The starting design is an antibody Fv directed at a flavin reductase from Micromonospora. All structures and outcomes here are computed, so the verdicts reflect predictions rather than measured affinities.

Target sequence: MGEVPTTARAAVRARAAQGQRAAAVLPSRLADQHIPRRPEWTCRTCEQDTPWPCAPARVRLSEAYGRDRIGLSMYLGSLHAVVVAELPAVAAGELFERFVGWAR

Starting design: VH: EVQLVQSGAEVKKPGSSVKVSCKASGGNLLDYATSWVRQAPGQGLEWMGVIIPMFDLTNYAQKFQGRVTITADESTSTAYMELSSLRSEDTAVYYCARSDLYPPNFAFQYWGQGTLVTVSS VL: NFMLTQPHSVSESPGKTVTISCTRSSGSISSESVQWYQQRPGSAPTTVIYENSKRPSGVPDRFSGSIDSSSNSASLTISGLKTEDEADYYCQSYDGDEETFVFGGGTKLTVL

A model of the two together, with the target as the first chain:
């Protein structure tokens, strides 16, 4: 079970009022693909320890939030805070580009 | 712990502009979404807009689109709200309020003390 | 976009329990979290409930929040009312479709 989810279902849950959107159905076709492996923050689906968010994860996140830029920004900002704590050896600029820069 | 300190009260004439500052005494400006919320005398709270500096994102309530500008200065940990073409109906207390980016929620966890802007002839 | 409707005022005696409602006009109350703020006269608002039912540190457990999907509403319940609870209370939620933060109209609580 991924602790910080990366799919459209995960994004809906992060936006939802903490379980209050349990009835909001994520399409099964968006299943738990391209979620991060922690604490490494590599994609569980892509080969060769691809850094997460991978290209497919970015697409899924963008689709889940649609035009809701504030919602996506709040979610990605929360992930950036987590990853800074979990990957202290990775340069801050690299983590910023990986988690924040792609969505600016 | 975290305090948001706003600039002092202002008296303005119709048609002019006002710029209110909101300085954080703790935390990194990039760790927050900063909203501006106003309250006319005897009235409720009204959200005006938000800035999320980490994402270079601003958004404004439709009512204020074109009259409000929200900015942030990371080096001073200060957010600003400028409201132009002031009318008497803009007389209100203006609050800055912050939401943490981690954990994600849409609560305003920290509020400034408020800035009274009076628009009168 | 949606509105959040609260009663204009409620009153109750010290020691009793009061419930303040917050009804969402369109879409589900469960779509986004609901927050509650207390504003005492002359003061800035403070958070008493976030994420529907969570209390910030320092907020007594006599403040509770809940969601009722059947009435499409949120509720703030204050038990063991004290005179210092006399204040205005606002609910708030986020509208992802409009990218806006929505406040209820506010409720004046009088403790008699």

Binder residues carry H: or L: for the heavy or light chain, target residues have no prefix, and numbering is sequential along each chain. The Fv sits along the target helix containing I70 and M74. CDR-H2 surrounds I70 and sets H:F55 against S73, L76, G77, V100 and A103. CDR-H3 covers M74, S78, A81 and V82, while L:Y94 and L:E99 of CDR-L3 meet the stretch from D68 to I70.

## Variant 1

Against the starting design, H:V50→E with L:Y94→I is predicted to bind far more weakly. Both original residues pack against I70, and L:Y94 also hydrogen-bonds to D68. No reliable pose emerges for the variant. A charge beside hydrophobic I70 and loss of the tyrosine are both plausible causes.

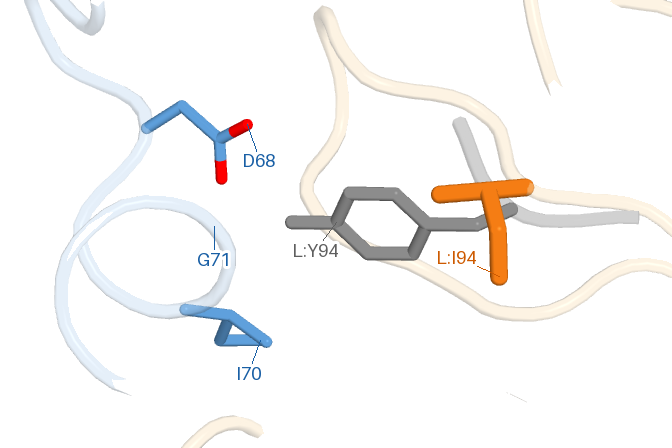
L:Y94→I, laid onto the earlier pose, with the old side chain gray, the new one orange and target residues D68, I70 and G71 blue. The close-ups each come from a single predicted structure, whose polar contacts are dashed; the text counts only contacts that most of the models share.

## Variant 2

Under H:D100→I and L:Y94→L, the modelled interface becomes far weaker. H:D100 in CDR-H3 originally just grazes M74, and the variant cannot be placed with confidence. Both variants so far remove L:Y94, suggesting that an aliphatic side chain cannot replace its ring and hydroxyl, although neither isolates that change.

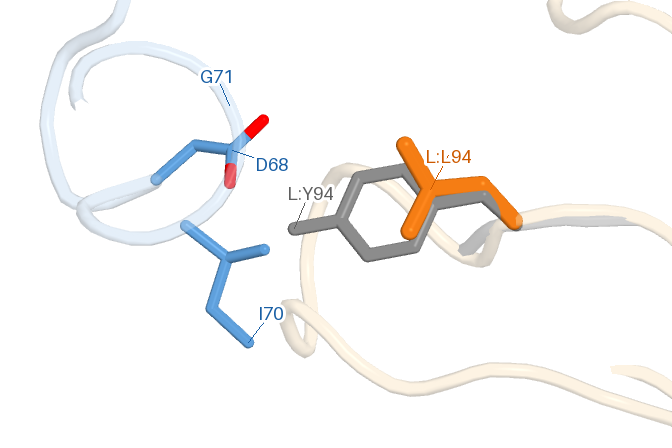
L:Y94→L, laid onto the earlier pose beside D68, I70 and G71.

## Variant 3

If the binder acquires H:F55→T and L:N52→G, the complex is expected to be less stable. Threonine hydrogen-bonds to S73 and still touches V100, but no longer reaches L76, G77 or A103. A new salt bridge from H:D56 to R104 apparently does not repay the lost packing. L:52 in CDR-L2 makes no steady contact in either form.

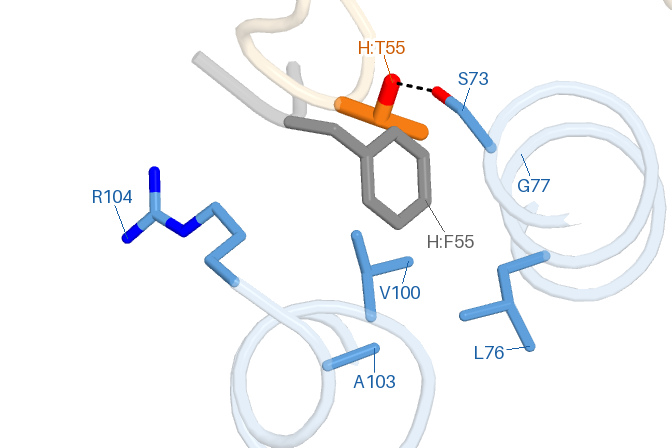
H:F55→T among S73, L76, G77, V100, A103 and R104.

## Variant 4

Taken together, H:L57→G and L:S30→T appear to disfavor predicted binding greatly. Glycine removes a CDR-H2 side chain that rests on R69 and I70, and may also loosen the loop. This seems the likelier cause, since L:S30 in CDR-L1 has no lasting contact, but the variant yields no dependable pose to check.

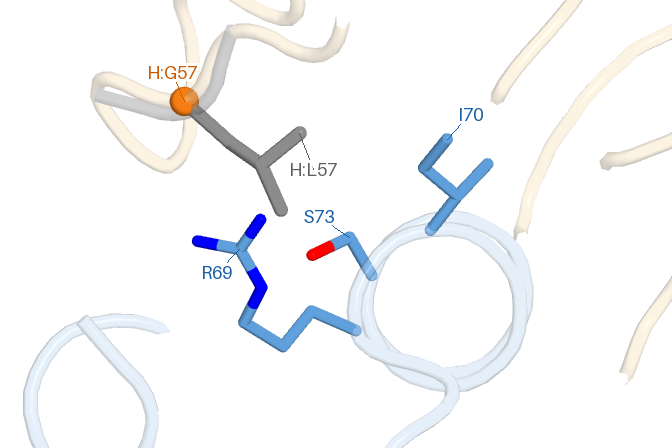
H:L57→G, laid onto the earlier pose beside R69, I70 and S73.

## Variant 5

Given H:F106→M and L:S30→G, the model expects improved binding. Methionine in CDR-H3 packs against M74 as phenylalanine did, and L:G30 just brushes A16. A flexible side chain may fit M74 better, but the contacts do not clearly explain the gain. Both changes are kept, making this variant the current lead.

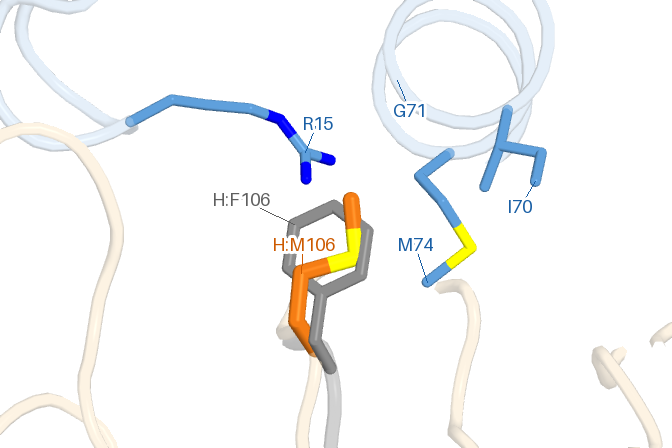
H:F106→M near R15, I70, G71 and M74.

## Variant 6

Against the current lead, H:Y102→S with L:E99→S is predicted to bind more strongly. L:S99 gives up a salt bridge to R69 but replaces a negative charge beside D68 with a hydrogen bond to it. H:S102 sheds most of the tyrosine's packing on S78, A81 and V82. The pose shifts, and L:Y94 gains a hydrogen bond to the G71 backbone. Relief of charge repulsion may contribute, and both changes are carried forward.

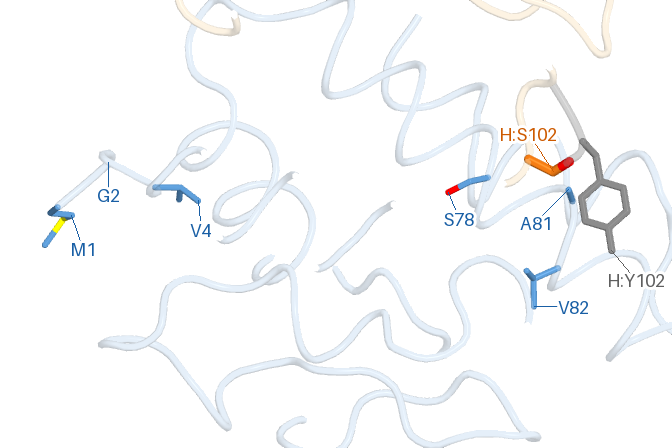
H:Y102→S with S78, A81, V82 and the target's N-terminal residues.

## Variant 7

Under H:S102→T and L:G96→L, the computed interface becomes far weaker. Both positions previously touched the target only lightly. In a shifted pose, threonine hydrogen-bonds to Q18 and the CDR-L3 leucine lies against D68, while L:Y94 loses its bond to G71. These contacts do not readily explain so large a decline.

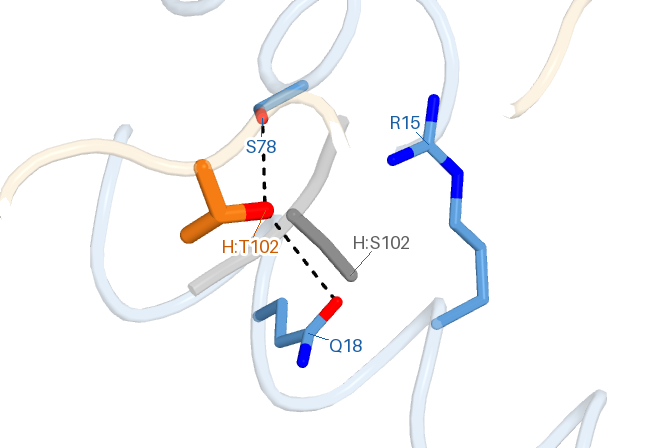
H:S102→T near R15, Q18 and S78, with the old binder laid onto the new pose.

## Variant 8

Assuming the binder acquires H:F55→Y and L:S31→K, the predicted complex is far less stable. Tyrosine contacts M74 and F96 in place of L76, A103 and R104, and the shifted binder loses the packing of H:V50 and H:N59 on I70. L:31 has no steady contact before or after. The added hydroxyl may be hard to accommodate in this largely nonpolar patch.

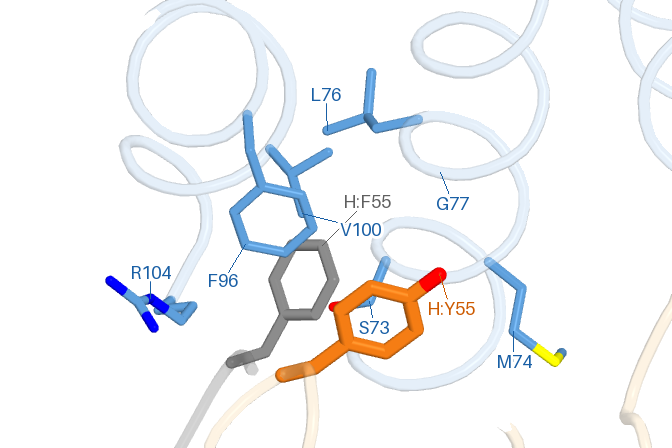
H:F55→Y among S73, M74, L76, G77, F96, V100 and R104.

## Variant 9

As a pair, L:S33→G and L:G96→S appear to disfavor binding in the model. L:33 in CDR-L1 still makes no stable contact, and L:96 still only skims D68. The pose nevertheless moves, taking H:L57 and H:N59 off I70 and breaking the bond from L:Y94 to G71. Altered loop flexibility is a possible indirect cause.

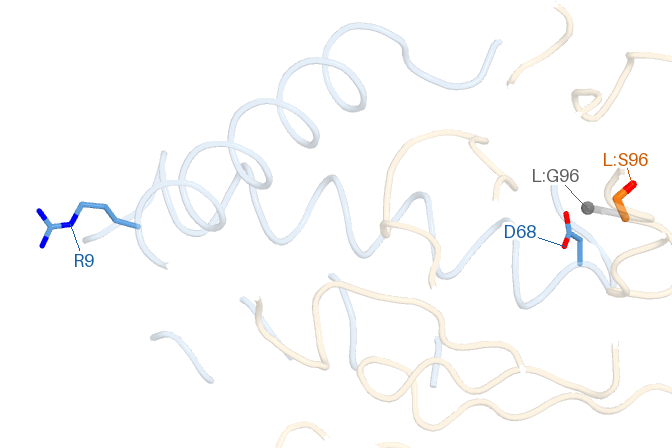
L:G96→S with R9 and D68.

## Variant 10

Given H:F55→T and H:M106→Q, the model expects greatly diminished binding. The pose shifts, and threonine again hydrogen-bonds to S73, this time losing L76, G77, V100 and A103. Glutamine hardly reaches M74, where methionine packed. Each change trades a hydrophobic side chain for a polar one, and each may contribute.

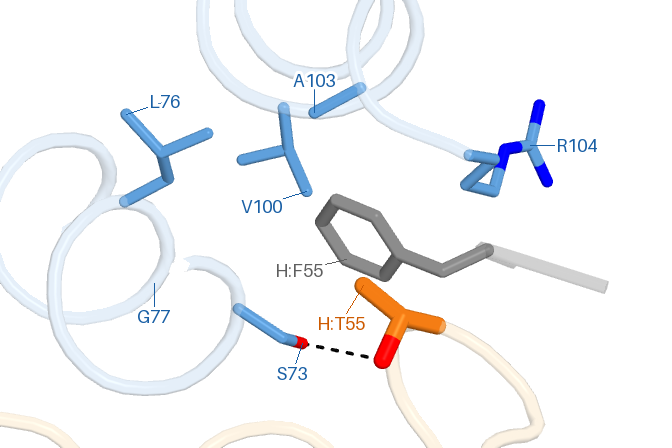
H:F55→T with S73, L76, G77, V100, A103 and R104.

## Variant 11

Compared with the current lead, H:D100→E with H:P104→F gives stronger predicted binding. Neither old residue has a steady contact in the lead. In the shifted pose, phenylalanine packs against R21, A22 and V25, while glutamate lightly touches M1, P5, A14 and M74. H:D31 gains a salt bridge to R15 and H:S102 a hydrogen bond to Q18, although H:L101 loses its backbone bond to S78. Engaging this second helical surface plausibly explains the gain, and both changes join the lead.

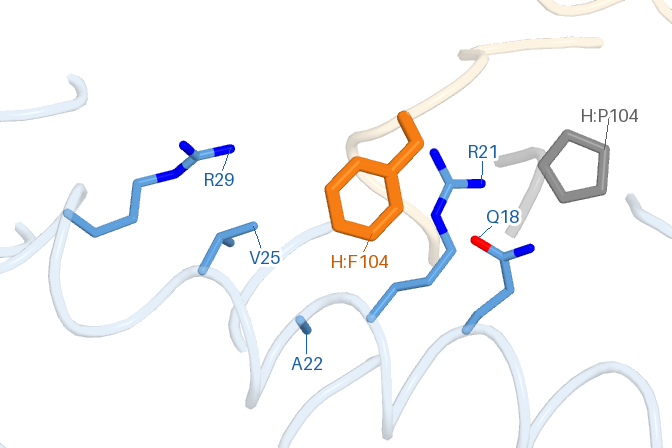
H:P104→F near Q18, R21, A22, V25 and R29, with the old binder laid onto the new pose.

## Variant 12

Under L:P56→N and L:G96→R, the modelled interface becomes neither clearly stronger nor weaker. Arginine turns a glancing contact with D68 into a salt bridge, while L:56 in CDR-L2, L:T47 and H:Q109 all lose contact with M1. The gain and losses may cancel, and the lead stands.

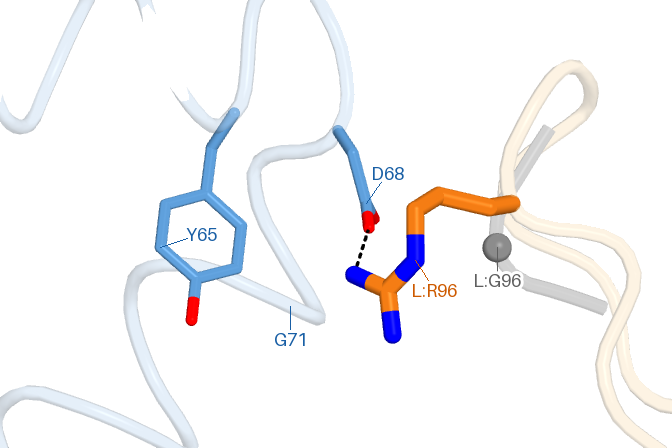
L:G96→R beside Y65, D68 and G71.

## Variant 13

If the binder acquires H:M106→V and H:Y110→I, the complex is expected to be about as stable as before. Valine preserves packing on M74, suggesting that a smaller nonpolar residue suffices. Isoleucine loses the tyrosine's contact with P5, while H:P103 gains one with A22. Neither change is kept.

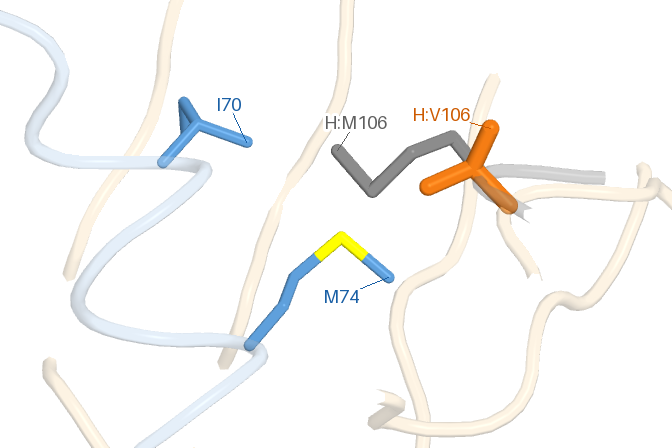
H:M106→V beside I70 and M74.

## Variant 14

Taken together, H:N59→K and L:K54→E appear neutral for predicted binding. Lysine rests against I70 much as asparagine did. The CDR-L2 glutamate removes a positive charge near R21 but forms no steady contact, and several contacts with M1 disappear, perhaps offsetting any benefit. The lead is unchanged.

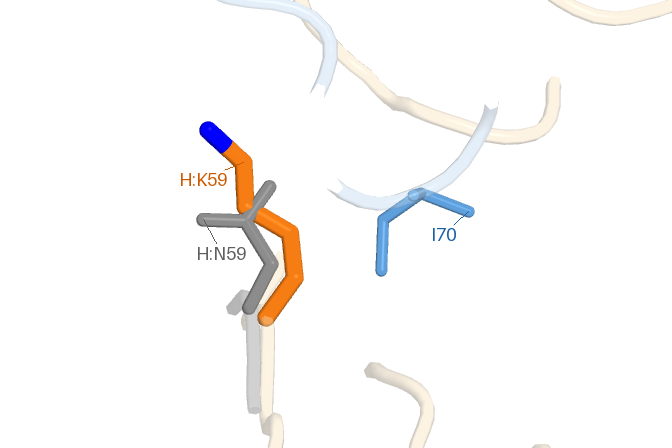
H:N59→K beside I70.

## Variant 15

Given H:D31→E and L:G96→N, the model expects essentially unaltered binding. Glutamate in CDR-H1 retains the salt bridge to R15, and asparagine, like glycine, only brushes D68. L:D97 and L:E98 gain salt bridges to R67 without evident benefit, possibly because water competes for these charges. The changes are not adopted.

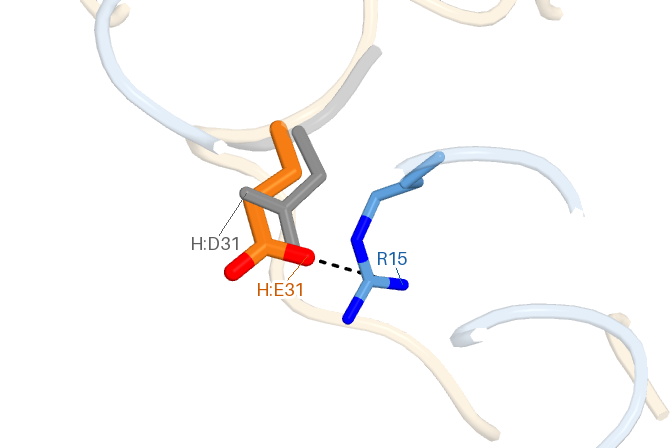
H:D31→E beside R15.

## Variant 16

Against the current lead, H:Y110→I with L:S99→H is predicted to be roughly equivalent. Isoleucine again loses P5. Histidine packs against R67 and D68, replacing serine's hydrogen bond to D68 and contact with I70. That particular bond therefore seems dispensable, and the lead is retained.

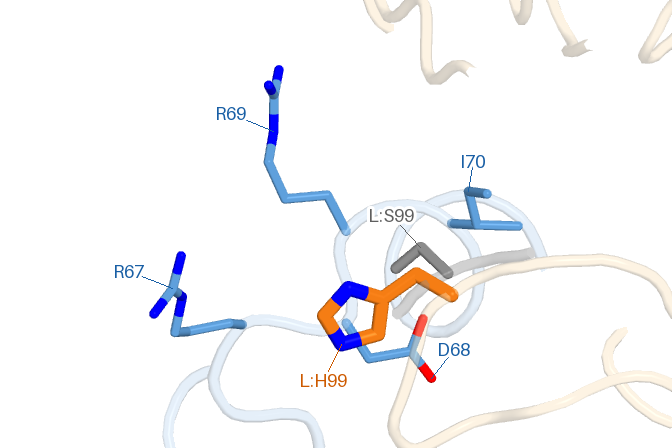
L:S99→H with R67, D68, R69 and I70.

## The final design

The best design is variant 11, which is predicted to bind far better than the start and has a confidently modelled interface. It carries H:D100→E, H:Y102→S, H:P104→F, H:F106→M, L:S30→G and L:E99→S.

Final sequence: VH: EVQLVQSGAEVKKPGSSVKVSCKASGGNLLDYATSWVRQAPGQGLEWMGVIIPMFDLTNYAQKFQGRVTITADESTSTAYMELSSLRSEDTAVYYCARSELSPFNMAFQYWGQGTLVTVSS VL: NFMLTQPHSVSESPGKTVTISCTRSSGSIGSESVQWYQQRPGSAPTTVIYENSKRPSGVPDRFSGSIDSSSNSASLTISGLKTEDEADYYCQSYDGDESTFVFGGGTKLTVL

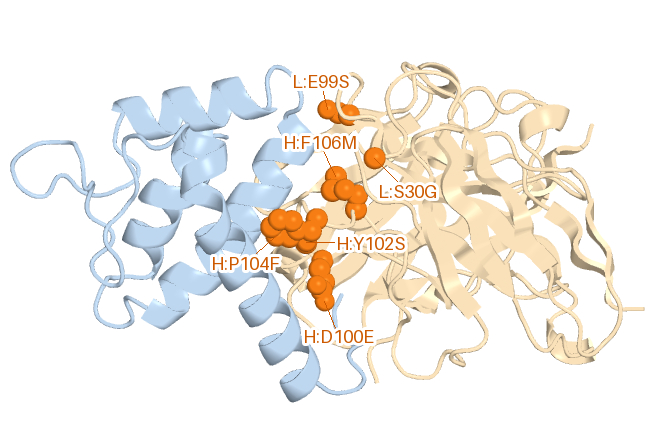
The whole final complex, with the target pale blue, the binder pale orange and side chains that differ from the start as orange spheres.

Because every variant pairs two changes, preferences at single positions remain inferences. The predictions favor a hydrophobic core, with H:V50, H:I52 and H:L57 around I70, phenylalanine at H:55 against L76, V100 and A103, and methionine or valine at H:106 against M74. Beside D68, they favor tyrosine at L:94 and an uncharged residue such as serine or histidine at L:99. On the second helical surface, they favor phenylalanine at H:104 (introduced with glutamate at H:100), serine at H:102 facing Q18, and either acidic residue at H:31 facing R15.

Contacts with M1 and P5 appear more negotiable, and extra salt bridges to R67 or D68 bring no net predicted gain. The predictions argue against polar or much smaller replacements in the hydrophobic core, an aliphatic residue in place of L:Y94, and a negative charge next to D68.